# Side-chain swaps in a minibinder against an IS200-like transposase domain

The binder covered a mostly helical face of a bacterial transposase IS200-like domain-containing protein, where aromatic side chains lay among charged and polar ones, with a loop along one edge. Every structure and every change in binding described here came from computation, not from measurement.

Target sequence: MAVRYKYFISNQTYFITFTILGWKYVFTEDKYCNLIYKWFDYMRNKYGNKIYGYVIMPNHAHFLIKLSEKSPVISRLIQNAKRFLAYQIVALLKEDNKTDLLKFFSDNACARTGAKHKIFEDRFDDLLIRSDKFFLQKLKYIHDNPCAKHWRLADNIVDYKYSSAANYERGEGYYKIDMPEY

Starting 66-residue minibinder: ETIIEKLKSKAKEIMKESPSMADFLSYILEELKEDDSSESDDDDDFYRELLDFLEFVFKEDQKKKK

The two are predicted to dock like this:
Amino acid sequence: MAVRYKYFISNQTYFITFTILGWKYVFTEDKYCNLIYKWFDYMRNKYGNKIYGYVIMPNHAHFLIKLSEKSPVISRLIQNAKRFLAYQIVALLKEDNKTDLLKFFSDNACARTGAKHKIFEDRFDDLLIRSDKFFLQKLKYIHDNPCAKHWRLADNIVDYKYSSAANYERGEGYYKIDMPEY
Amino acid sequence: ETIIEKLKSKAKEIMKESPSMADFLSYILEELKEDDSSESDDDDDFYRELLDFLEFVFKEDQKKKK
């Protein structure tokens, strides 16, 4: 009857949110958004994790990611990702002379960790995806985000560059993702 | 040799061979100077993953230059 129990931590799909501290605008152009794609490439190559969907908004990002058996647990994956991204974001902000943002992130640095800058909110916003229906609801949610009234970053969801909407609607987008096989 | 020492050594090596990564690696080295205290297994795991990440990014950077 029951063949085996799945470990809920591995081989699971999660809805993940990264939020920039103070909702500051950081992901506003290719070089900043490409840091997310570099992280996608790394964890796909190293762990075999799957990227089922994403959106990168100016001040936050959402992901639908399936963890493989080789993956760190979701909490560790997120912690490491935020630290990797933070290092790279600071380097780009310095290169671009974004002194006000650097001061804001520096003034909010966490003394406990010794880090010179704090880039991300301390929230975990990972939700386990338990069904295809829930997956599709979250996928629609993230794809609609850039066209929401408060954002209006594009007139059509497929026209927002930093989203998987075009991958699903047109078969290709700015970044090649993994399609669910159900 | 500690994982932090390996990480510092690798970062300096990459900085010599990849000017495009210099600012990123300089920031990492600066952070590592202030985080010299040995904490826990979680910190060691992070530094091992950071090392793997740096090697991955460096290899990808070298592919673009070749």

The binder's second helix lay against target Y87 and the loop carrying K116 and H117. Its third helix ran past target R76, F84 and Y42. Each variant was compared with the parent sequence, meaning the best design up to that point. All swaps were in the binder.

## E49→S

E49→S, in the third helix, left predicted binding about the same and was not kept. The glutamate had hydrogen-bonded to target Y42 and Y47 and rested against Y42 and F84. Serine retained only the F84 contact, which suggested that those hydrogen bonds added little overall.

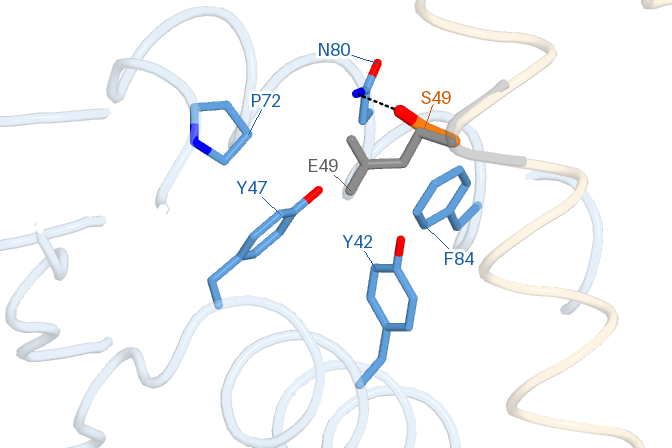
E49→S beside target Y42, Y47 and F84, with the old side chain gray, the new one orange and target residues blue. In every panel, a dashed line is a polar contact in that particular model; only those that persist from model to model count as bonds in the text.

## F56→W

Predicted binding was weaker with F56→W, farther along the third helix. Phenylalanine had lain against target D41, Y42 and N45, whereas the tryptophan variant could not be placed reliably on the target. The larger ring may have fitted poorly, and the parent sequence was retained.

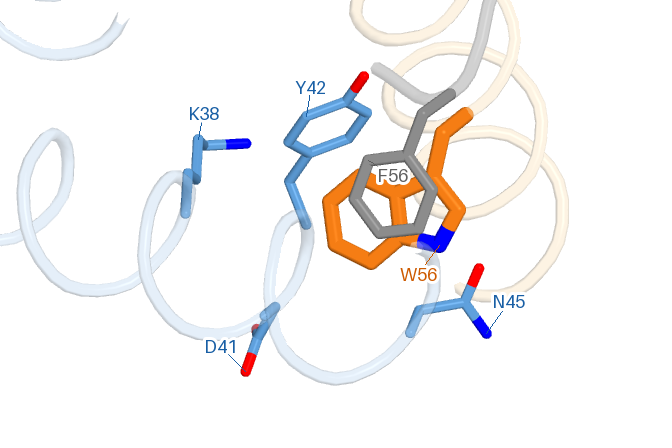
F56→W with target K38, D41, Y42 and N45.

## Y27→W

Y27→W, in the second helix, was computed to be unfavorable and was dropped. Tyrosine had packed against target Y87 and V90 and hydrogen-bonded to H117. Tryptophan is bulkier and lacks the hydroxyl. Either difference could have mattered, but the modelled complex was too uncertain to tell.

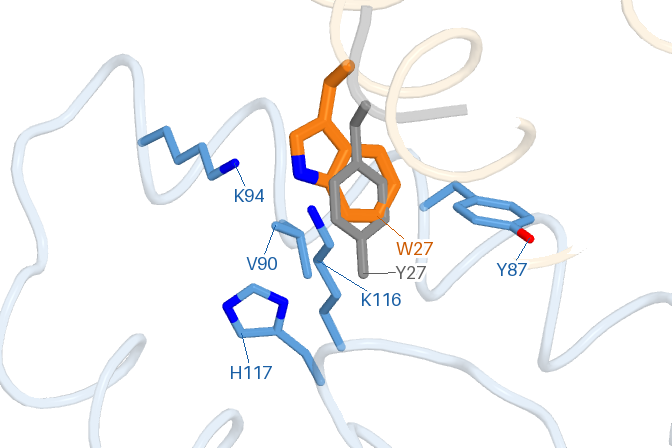
Y27→W among target Y87, V90, K116 and H117.

## D42→E

D42→E made no appreciable difference to predicted binding, so aspartate stayed. At this third-helix position it had formed a salt bridge with target R76, while the longer glutamate found no lasting partner. That bridge therefore seemed dispensable.

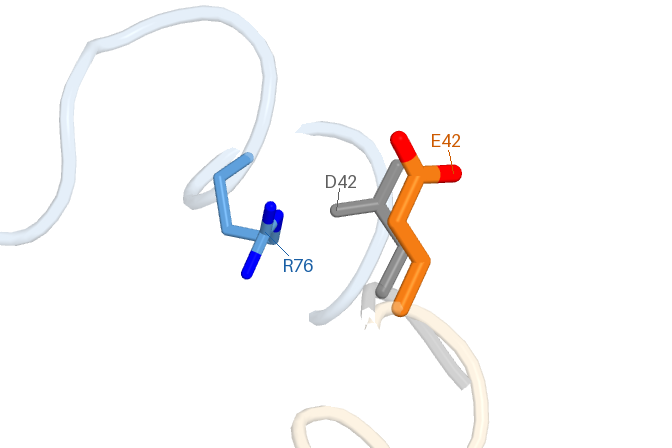
D42→E near target R76.

## D43→E

With D43→E, one residue along, predicted binding was stronger. Aspartate had only grazed target R83, but glutamate formed a salt bridge with it. The extra methylene probably brought the same negative charge within reach of the arginine. This variant became the parent sequence.

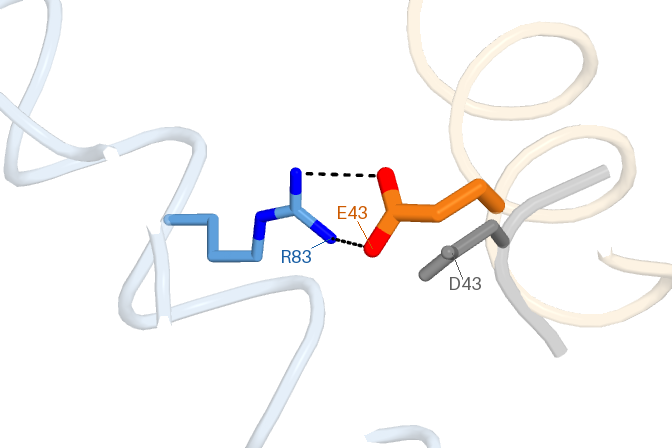
D43→E near target R83.

## E31→R

The charge reversal E31→R was computed to be roughly neutral and was not adopted. Like the glutamate before it, arginine lay against target Y87 and K116 from the second helix, although binder I28 lost contact with Y87. The sign of the charge here apparently mattered little, even beside a lysine.

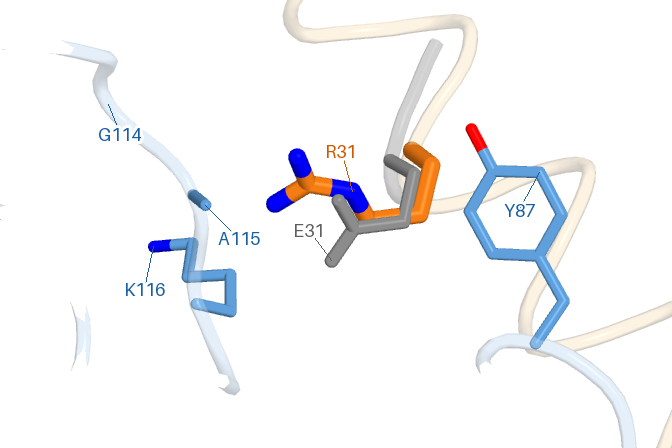
E31→R with target Y87, G114, A115 and K116.

## F56→M

Predicted binding was far weaker for F56→M, which was discarded. The phenylalanine's packing against target D41, Y42 and N45 gave way to a complex with no dependable arrangement. Methionine is also hydrophobic, but its flexible chain may have been a poor substitute for a flat, rigid ring.

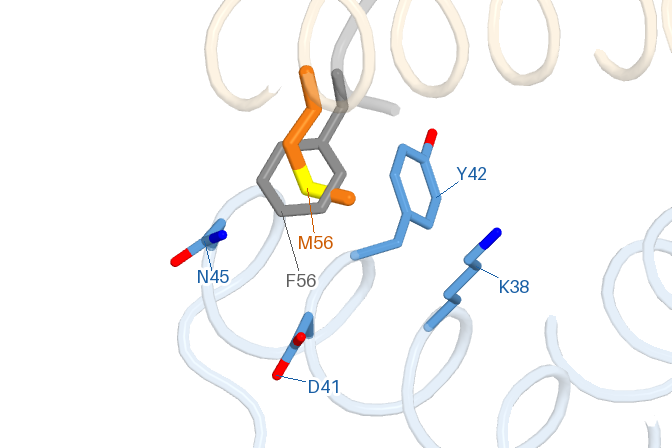
F56→M with target K38, D41, Y42 and N45.

## F53→Y

F53→Y, in the third helix, was computed to be favorable. Tyrosine preserved the phenylalanine's packing against target Y42, F84 and Q88 and added a hydrogen bond to Q88. The gain plausibly came from giving that amide a polar partner without surrendering the ring. The swap joined D43→E in the parent sequence.

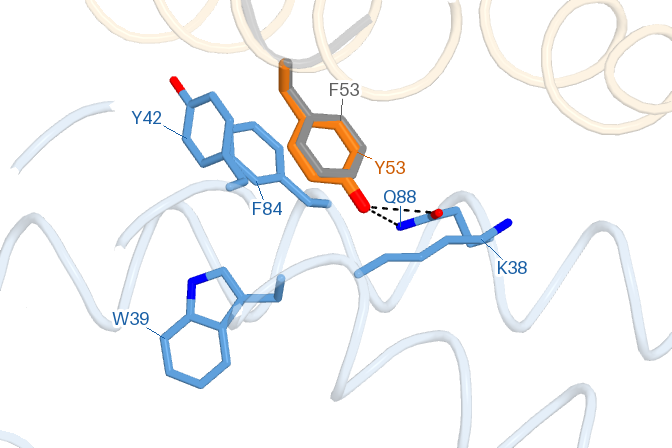
F53→Y among target Y42, F84 and Q88.

## E49→D

Predicted binding hardly moved with E49→D, and the parent sequence stood. The shorter acid exchanged glutamate's contacts with target Y42, Y47 and F84 for a salt bridge to R76 and a hydrogen bond to N80. Binder D52 shifted from packing against Y42 to hydrogen-bonding with it, and packed against target K46. One polar network seemed about as good as the other.

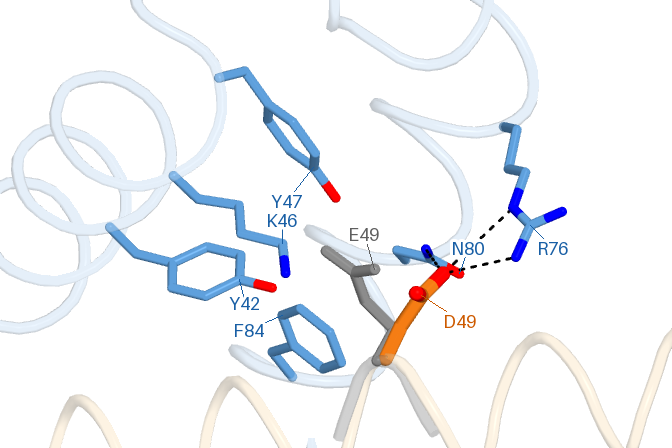
E49→D with target Y42, Y47, R76, N80 and F84.

## F56→W with E43 and Y53 in place

On the updated parent sequence, F56→W was computed to be strongly unfavorable and was set aside. Tryptophan touched target D41, Y42 and N45, as phenylalanine had, and added a hydrogen bond to N45. However, packing was lost between binder Y27 and target H117, and between binder D52 and target Y42. The bigger ring may have disturbed how the binder sat, at a cost the new bond could not repay.

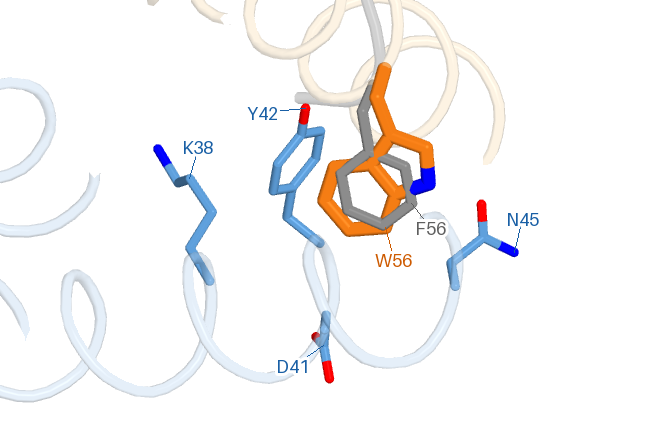
F56→W beside target D41, Y42 and N45.

## E49→L

E49→L gave weaker predicted binding and was not carried forward. Leucine packed against target K46, N80 and F84 but could not make glutamate's hydrogen bonds to Y42 and Y47. Elsewhere, binder F24 reached target A91, binder D52 hydrogen-bonded to target Y42, and binder Y27 stopped packing against target H117.

Serine had lost the same hydrogen bonds without penalty, so their absence was an unlikely explanation. More probably, a bulky nonpolar group was ill suited to these largely polar surroundings.

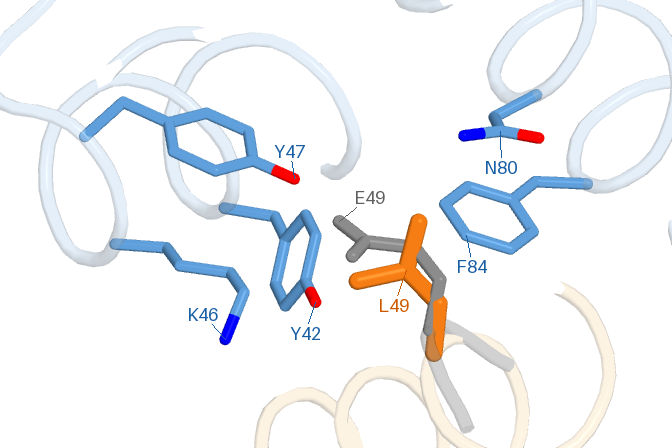
E49→L with target Y42, K46, Y47, N80 and F84.

## V57→L

Predicted binding was stronger with V57→L. Valine at this third-helix position had made no consistent contact, while the longer leucine reached target K38. A lysine's hydrocarbon stem offers a nonpolar surface, which leucine probably used to extend the interface. The swap entered the parent sequence.

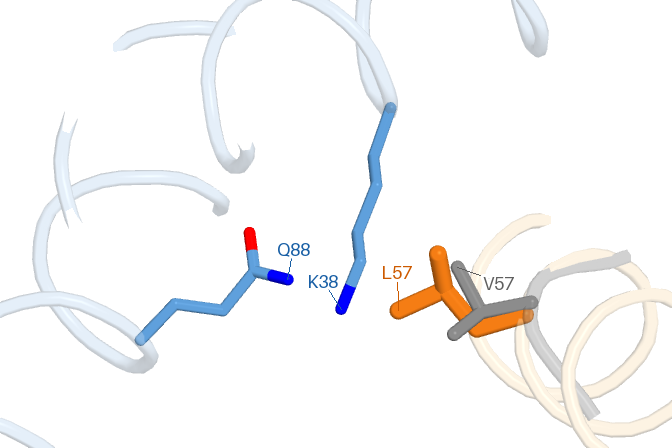
V57→L near target K38 and Q88.

## E49→D with L57 in place

E49→D again left predicted binding essentially level, and glutamate was retained. Aspartate gave up target Y42, Y47 and F84 to pack against and hydrogen-bond with N80, this time without a bridge to R76. Binder D52 also lost its packing against Y42. The position appeared to accept polar residues with quite different partners.

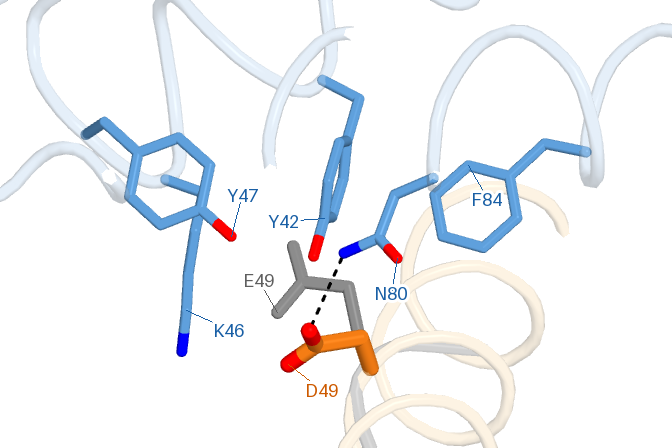
E49→D with target Y42, Y47, N80 and F84.

## F56→W with L57 in place

Next to the new leucine, F56→W was computed to be unfavorable and was not kept. Tryptophan matched the phenylalanine's contacts with target D41, Y42 and N45, with no added hydrogen bond. Binder K64 came close to the like-charged target K38, while binder D23 moved away from the like-charged target E95. These offsetting changes did not clearly explain the loss.

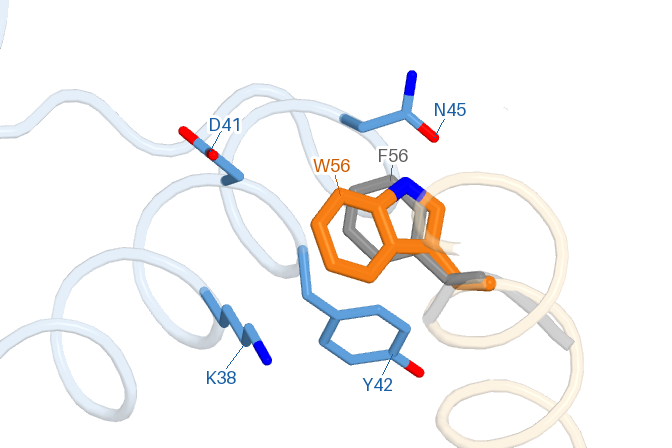
F56→W alongside target K38, D41, Y42 and N45.

## F56→I

F56→I made predicted binding much weaker, and phenylalanine stayed. No trustworthy placement emerged to replace the ring's contacts with target D41, Y42 and N45. With branched isoleucine, flexible methionine and larger tryptophan all disfavored, the site seemed to select for phenylalanine's size and shape beyond simple hydrophobicity.

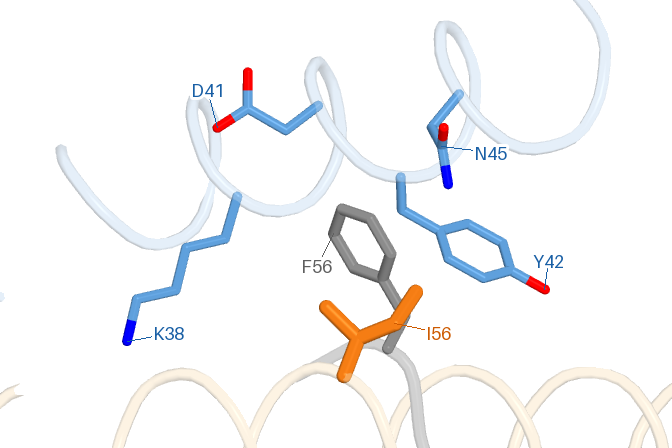
F56→I with target K38, D41, Y42 and N45.

## D23→I + Y53→L

Together, D23→I + Y53→L were computed to be unfavorable, and neither was kept. In the second helix, isoleucine replaced an aspartate lying near the like-charged target E95 and packed against that residue. Leucine kept the tyrosine's contacts with target Y42 and F84 but lost both the packing and the hydrogen bond to Q88.

Binder F24 and Y27 also left target Y87. F24 gained target A91 and L92, and Y27 traded V90 for A91. Losing the Q88 contacts or shifting these rings could have caused the decline, but the two swaps could not be judged separately.

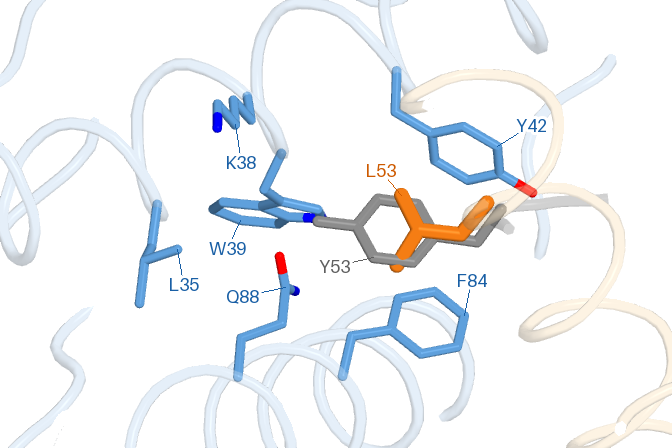
Y53→L among target W39, Y42, F84 and Q88.

## E34→Q

E34→Q, in the second helix, had little effect on predicted binding and was left out. Glutamate had formed a salt bridge with target K116, and the neutral glutamine simply rested against it. The charge pair seemed to be worth little, perhaps because water competed for it at the edge of the interface.

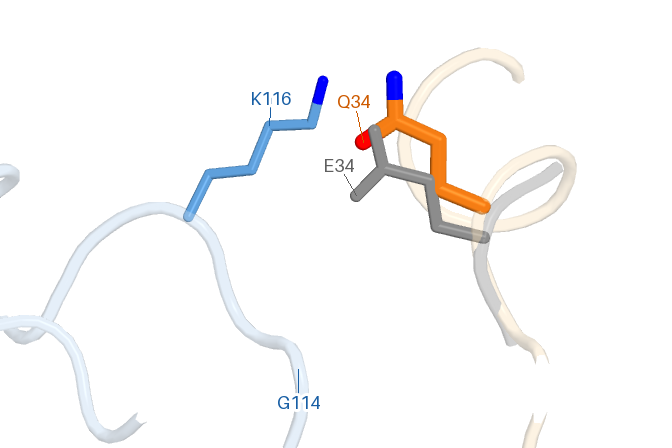
E34→Q near target G114 and K116.

## D23→S + E31→V

Predicted binding was stronger with D23→S + E31→V, and both second-helix swaps were kept. Serine removed the negative charge near target E95, hydrogen-bonding to it and packing against it instead. Valine lost the glutamate's contact with target K116 but stayed against Y87, a suitable partner for a nonpolar side chain.

Binder E30 gained a salt bridge to target K94 and binder L50 reached Y87, while the bridge from binder D42 to target R76 disappeared. Relieved repulsion and better nonpolar packing were both plausible causes, though neither swap was tested alone.

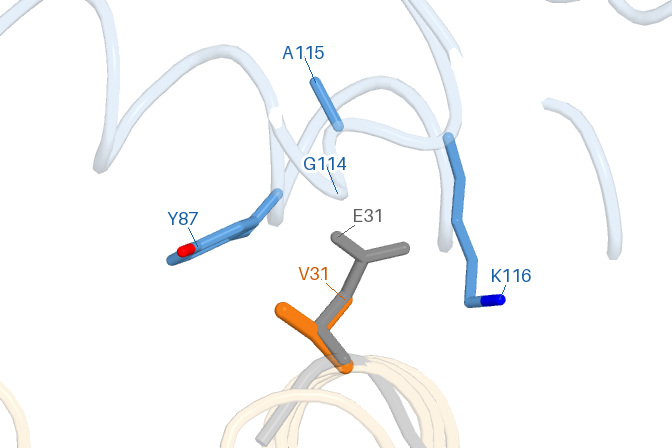
E31→V with target Y87, G114, A115 and K116.

## The resulting design

The best design overall carried D23→S + E31→V + D43→E + F53→Y + V57→L. Its predicted binding was far stronger than that of the starting sequence, and its interface was modelled with confidence.

Final sequence: ETIIEKLKSKAKEIMKESPSMASFLSYILEVLKEDDSSESDDEDDFYRELLDYLEFLFKEDQKKKK

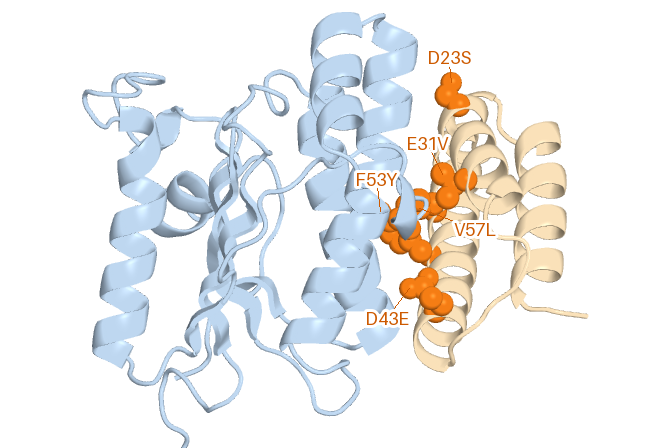
The whole final complex, with the target pale blue, the binder pale orange and side chains that differ from the start as orange spheres.

## What the predictions favored

The predictions favored an aromatic and nonpolar core over target Y42, F84 and Y87. Binder F24, Y27, I28, V31, F46 and L50 surrounded Y87, and F46 and L50 also covered F84, although the roles of F24, I28, F46 and L50 rested on contacts alone. Among the residues tried, the preferences were phenylalanine at binder position 56 against Y42, tyrosine at 53 for its ring and hydrogen bond to Q88, and tyrosine at 27 beside H117.

Around that core, reach appeared to matter: glutamate at binder position 43 met target R83, and leucine at 57 met K38. Serine at 23, facing E95, and valine at 31 were favored as a pair. Position 49 accepted serine, aspartate or glutamate, and the salt bridges from binder positions 34 and 42 appeared optional.

The predictions argued against tryptophan at binder position 27, tryptophan, methionine or isoleucine at 56, leucine at 49, and isoleucine at 23 combined with leucine at 53. They favored added contacts that left the aromatic core seated as it was.